Interviewer: Which surface of the target does the binder cover?

Designer: A helix face with neighbouring strands and a short loop, on a putative acyltransferase from the Terrabacteria group. The binder is an antibody Fv. All structures and binding effects here are computed, not measured, and may be mistaken.

Interviewer: The target sequence is: MMIRPARVEDIPKMCNLMFQLTQHEISHRDMENRLNFVNESPFDFLYVCEEKSNIVGVLGFRIRENIEEVSKYGEISVIVVDLENRGKGIGRYLMNYAEQLAKEHGCVGTWLVSGFGREEEAHKFYKQLGYEITGYRFVKRN

The starting antibody is: VH: QITLKESGPTLVKPTQTLTLTCTVSGFSLTDYGVNWIRQPPGKALEWLGVIKMKGTKNYNAAFMSRLTITKDNSKNQVVLTMNNMDPVDTATYYCARSEGAIALTGIAYWGQGTLVTVSS VL: DIQMTQSPSSLSASVGDRVTITCKASQDINNNLAWYQQKPGKAPKLLIYDASSRYTGVPDRFSGSGYGTDFTFTISSLQPEDIATYFCQQYYNLPLTFGQGTKLEIK

How are residues labelled?

Designer: H: and L: mark the antibody's heavy and light chains, and target residues have no prefix. Numbering is sequential along each chain.

Interviewer: What comes of H:A101P with L:N93S?

Designer: H:Ala101 in CDR-H3 rests on Pro5, while L:Asn93 in CDR-L3 grazes Lys103. Predicted affinity is essentially unchanged, so the starting design remains the parent, meaning the best so far. Proline keeps Pro5 and adds Arg4, Tyr47 and Tyr97, while serine makes no lasting contact. Touching more of the target need not help.

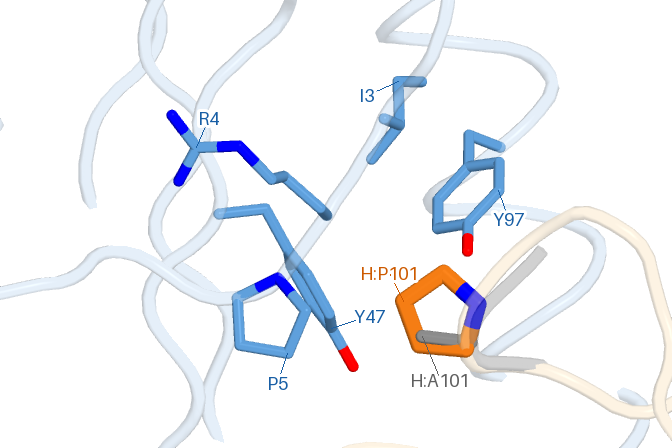
H:A101P near Arg4, Pro5, Tyr47 and Tyr97, with the old side chain gray, the new one orange and target residues blue. In every panel, a dashed line is a polar contact in that particular model; the text goes by what most predictions agree on, which may be fewer bonds.

Interviewer: And L:L94Y?

Designer: L:Leu94 in CDR-L3 only brushes Glu104, on the helix. The variant underperforms in silico. Its pose is uncertain, but tyrosine's hydroxyl may be poorly accommodated here.

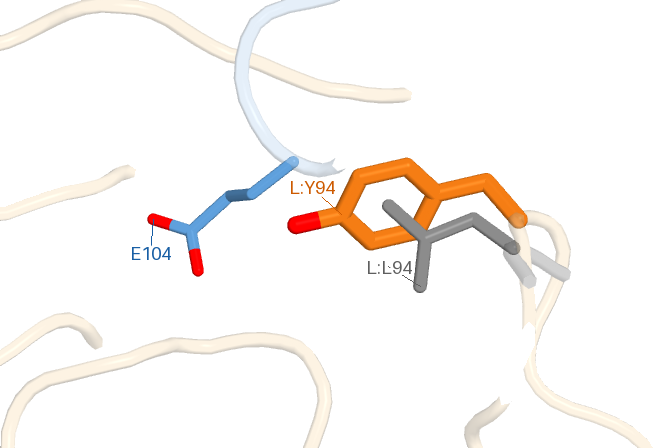
L:L94Y beside Glu104.

Interviewer: What about H:N58G with H:L104N?

Designer: H:Asn58 in CDR-H2 hydrogen-bonds to the backbone of Glu104. H:Leu104 in CDR-H3 lies against Lys103 and Glu104, and its backbone bonds to the latter. The pair is expected to reduce affinity. No reliable pose emerges, and losing either the asparagine's bond or the leucine's packing could be responsible.

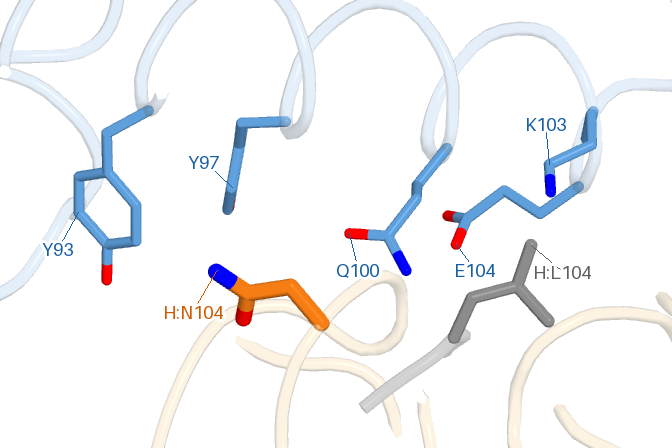
H:L104N, overlaid on the parent's pose, near Gln100, Lys103 and Glu104.

Interviewer: How does H:L104R fare with L:L94S?

Designer: Both leucines meet Glu104, the light-chain one only faintly, and H:Leu104 also covers Lys103. In silico, this variant underperforms the parent. It cannot be placed confidently, though this patch may prefer nonpolar partners to polar ones.

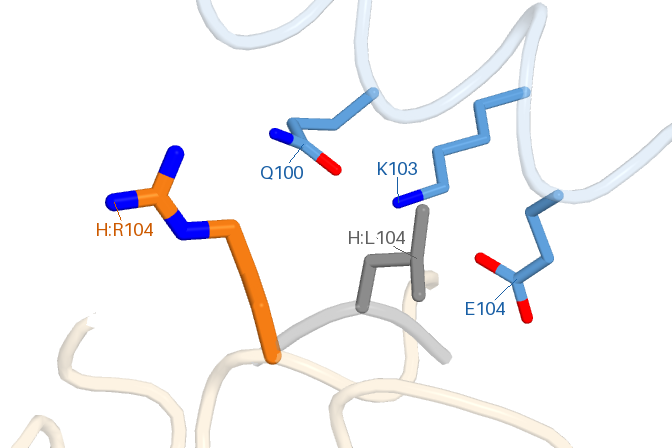
H:L104R with Gln100, Lys103 and Glu104.

Interviewer: What does L:N93W do?

Designer: It replaces the asparagine that skims Lys103, and is expected to reduce affinity. The geometry is unresolved, but an indole may be too bulky for this edge of the site.

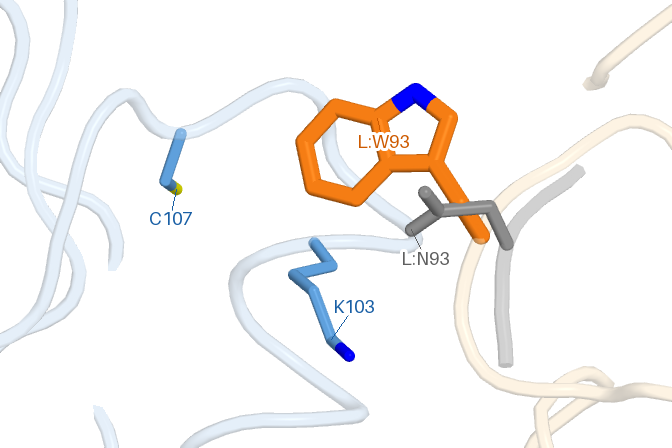
L:N93W near Lys103 and Cys107.

Interviewer: And H:A101M?

Designer: This is the alanine on Pro5 again. Methionine underperforms it in silico, with no dependable pose. Since the proline variant holds level, the space may admit a compact residue but not a long one.

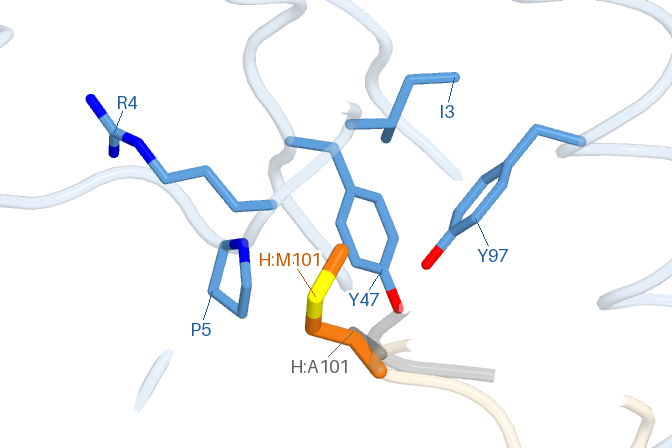
H:A101M among Arg4, Pro5, Tyr47 and Tyr97.

Interviewer: What happens with L:L94F?

Designer: The leucine hardly reaches Glu104. This swap is expected to enhance affinity, and the variant becomes the parent. Phenylalanine settles against Glu104, plausibly covering the carbon portion of that residue. Tyrosine differs only by a hydroxyl, which points to that group as its liability.

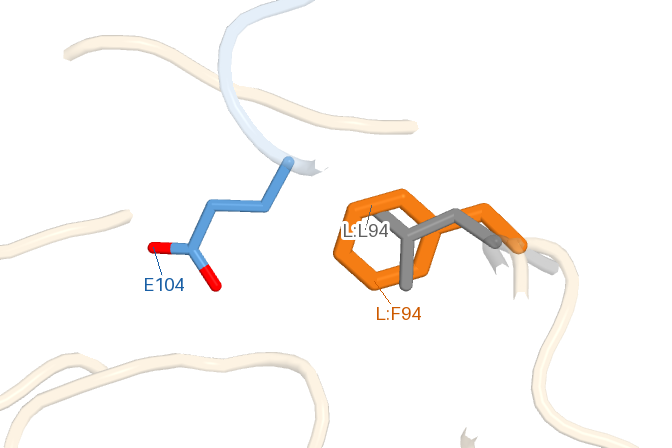
L:L94F beside Glu104.

Interviewer: What about H:G100L?

Designer: H:Gly100 in CDR-H3 has no stable contact with the target. Leucine outperforms it in silico and is carried forward. The new side chain leans on Tyr97, probably burying nonpolar surface that glycine cannot reach.

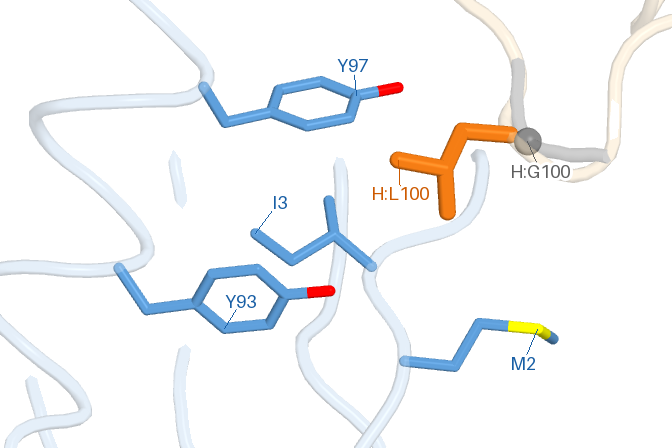
H:G100L near Met2, Tyr93 and Tyr97.

Interviewer: How about H:K54R with L:N93G?

Designer: H:Lys54 in CDR-H2 hydrogen-bonds to the backbones of Val38, Ser41 and Asp44, and lies against Ser41, Pro42 and Phe45. L:Asn93 just grazes Lys103. The pair is expected to reduce affinity sharply, and yields no trustworthy pose. Lysine's compact ammonium group may fit a nest of carbonyls that arginine's broad, flat tip cannot, although glycine could also loosen CDR-L3.

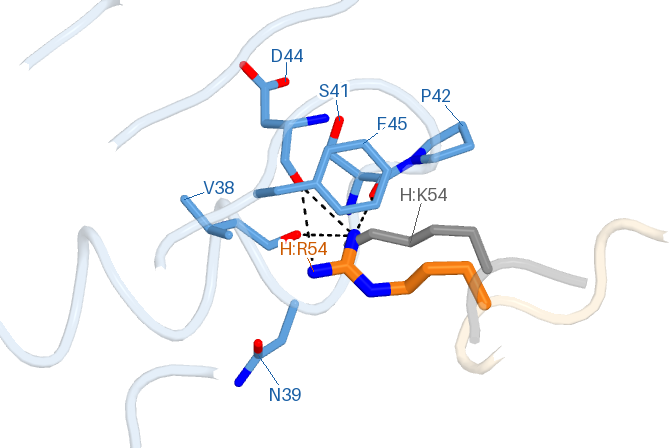
H:K54R with Val38, Ser41, Pro42, Asp44 and Phe45.

Interviewer: And H:K52L with L:N32Y?

Designer: H:Lys52 in CDR-H2 bonds to the Glu104 backbone, and L:Asn32 in CDR-L1 lightly touches Gln100 and Lys103. The variant outperforms the parent in silico, so both swaps stay. Leucine fits against Glu104 and His105, and tyrosine against Gln100. Elsewhere, H:Thr56 meets His105, H:Asn58 recovers its bond to Glu104, and the L:Tyr91 backbone bonds to Gln100. A closer fit along the helix seems likely, but neither swap can be credited alone.

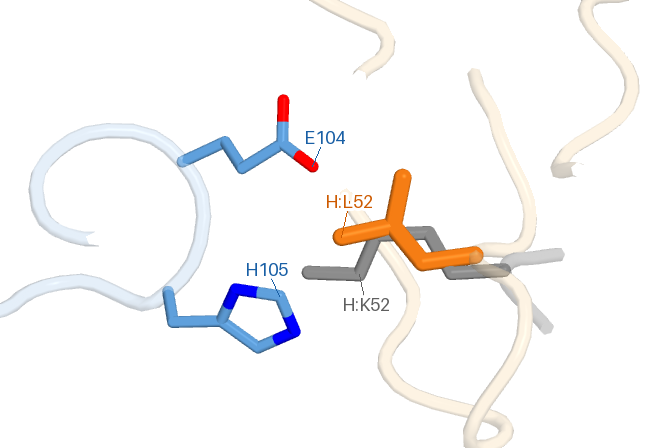
H:K52L beside Glu104 and His105.

Interviewer: What does H:T56V change?

Designer: H:Thr56 in CDR-H2 sits against His105. The variant comes out about level in silico, and the parent stands. Similarly shaped valine keeps that contact, suggesting the hydroxyl contributes little.

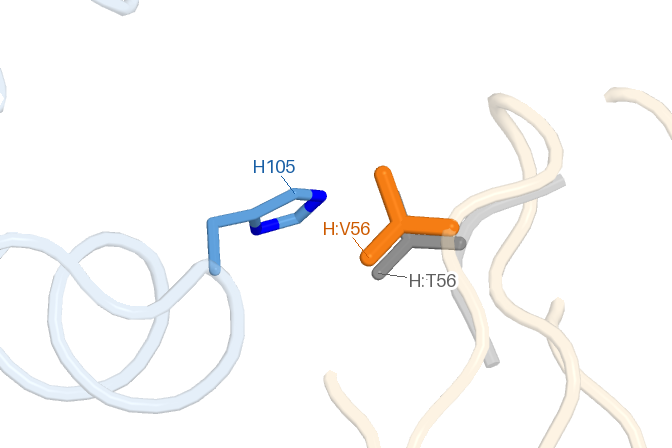
H:T56V beside His105.

Interviewer: And H:K54N together with H:T56L?

Designer: The lysine holds the backbones of Val38, Ser41 and Asp44, while the threonine touches His105. These swaps are expected to reduce affinity. Leucine stays on His105, but asparagine bonds instead to His105 and the Pro42 backbone. It is probably too short to reproduce lysine's network, though leucine's bulk may contribute.

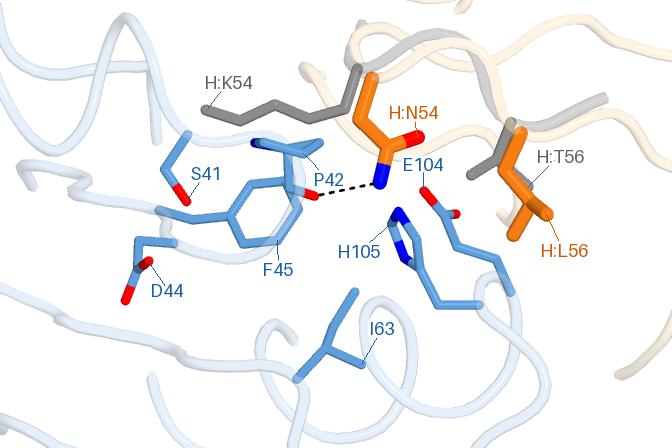
H:K54N and H:T56L near Ser41, Pro42, Asp44 and His105.

Interviewer: How does H:Y32W fare?

Designer: In the parent, H:Tyr32 of CDR-H1 rests on Pro5. Tryptophan underperforms in silico. It keeps no persistent contact, perhaps because the larger ring cannot sit in the same place.

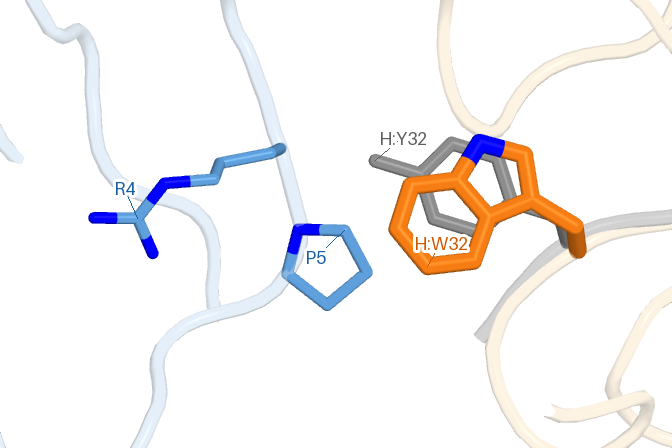
H:Y32W near Arg4 and Pro5.

Interviewer: What about H:L100Y?

Designer: H:Leu100 leans on Tyr97, and this replacement is expected to reduce affinity. Tyrosine contacts Met2 instead. Like glycine, it misses Tyr97, which suggests that contact is what makes leucine useful.

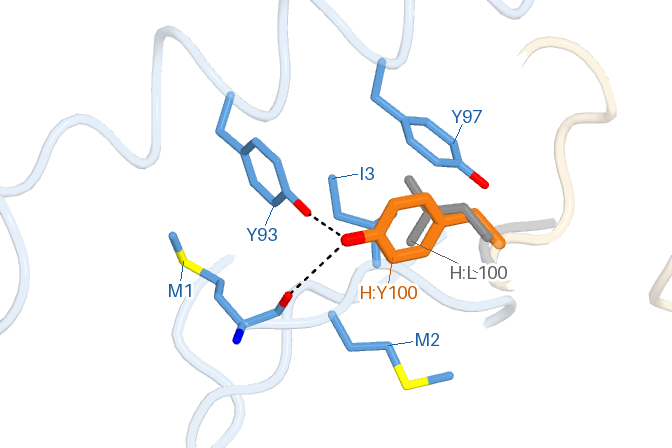
H:L100Y near Met2, Tyr93 and Tyr97.

Interviewer: And H:M53S with L:Y92D?

Designer: H:Met53 in CDR-H2 now lies against Phe45, and L:Tyr92 in CDR-L3 bonds through its backbone to Lys103. The combination is expected to enhance affinity and becomes the parent. Aspartate keeps the backbone bond and adds a salt bridge to Lys103, serine scarcely reaches Phe45, and H:Leu100 picks up Met2. Charge pairing is a plausible cause, but the swaps' separate effects are unknown.

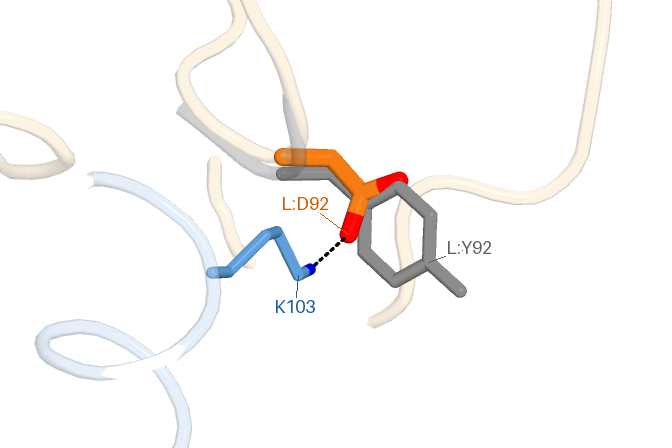
L:Y92D beside Lys103.

Interviewer: What comes of H:N58K with H:E99L?

Designer: H:Asn58 bonds to the Glu104 backbone, and H:Glu99 in CDR-H3 touches Met2. Predicted affinity barely moves, so the parent stays. Leucine retains Met2, lysine only skims Glu104, His105 and Gly106, and H:Thr56 loses His105. The contacts do not explain why these losses cost so little.

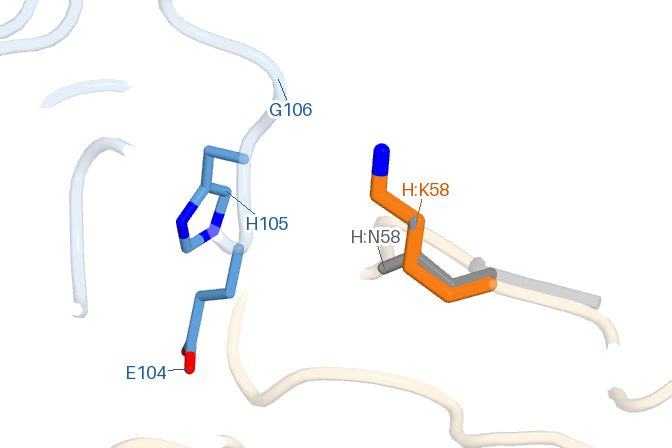
H:N58K near Glu104, His105 and Gly106.

Interviewer: Which design is best overall?

Designer: The one carrying H:K52L, H:M53S, H:G100L, L:N32Y, L:Y92D and L:L94F. It far outperforms the starting antibody in silico, and its interface is predicted with confidence.

Its sequence is: VH: QITLKESGPTLVKPTQTLTLTCTVSGFSLTDYGVNWIRQPPGKALEWLGVILSKGTKNYNAAFMSRLTITKDNSKNQVVLTMNNMDPVDTATYYCARSELAIALTGIAYWGQGTLVTVSS VL: DIQMTQSPSSLSASVGDRVTITCKASQDINNYLAWYQQKPGKAPKLLIYDASSRYTGVPDRFSGSGYGTDFTFTISSLQPEDIATYFCQQYDNFPLTFGQGTKLEIK

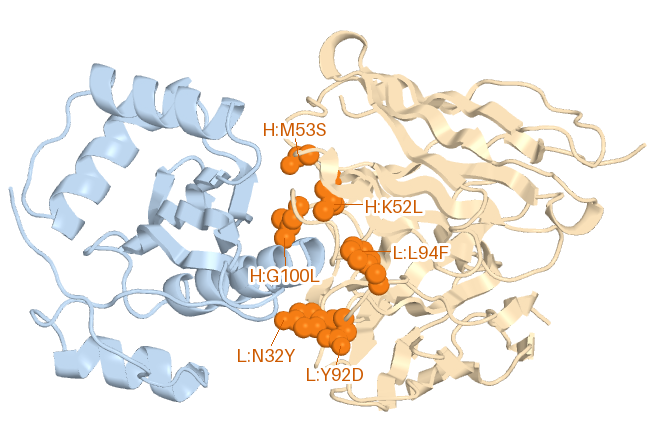
The whole final complex, with the target pale blue, the binder pale orange and side chains that differ from the start as orange spheres.

Interviewer: So what does this target want from a binder?

Designer: The predictions favor nonpolar packing along the helix from Tyr97 to His105, secured by backbone hydrogen bonds. H:Ile102, H:Ala103 and H:Leu104 form the centre. The clearest gains come from leucine at H:100 against Tyr97 and phenylalanine at L:94 against Glu104. Leucine at H:52, tyrosine at L:32 and an acid at L:92 facing Lys103 are also favored, though each only as part of a pair.

Away from that helix, the predictions favor keeping H:Lys54 bonded to the backbones of Val38, Ser41 and Asp44, with H:Tyr32 and a compact residue at H:101 over Pro5. They argue against tyrosine at L:94 or H:100, tryptophan at L:93 or H:32, methionine at H:101 and, on the evidence of paired swaps, replacing H:Lys54 or making H:104 polar.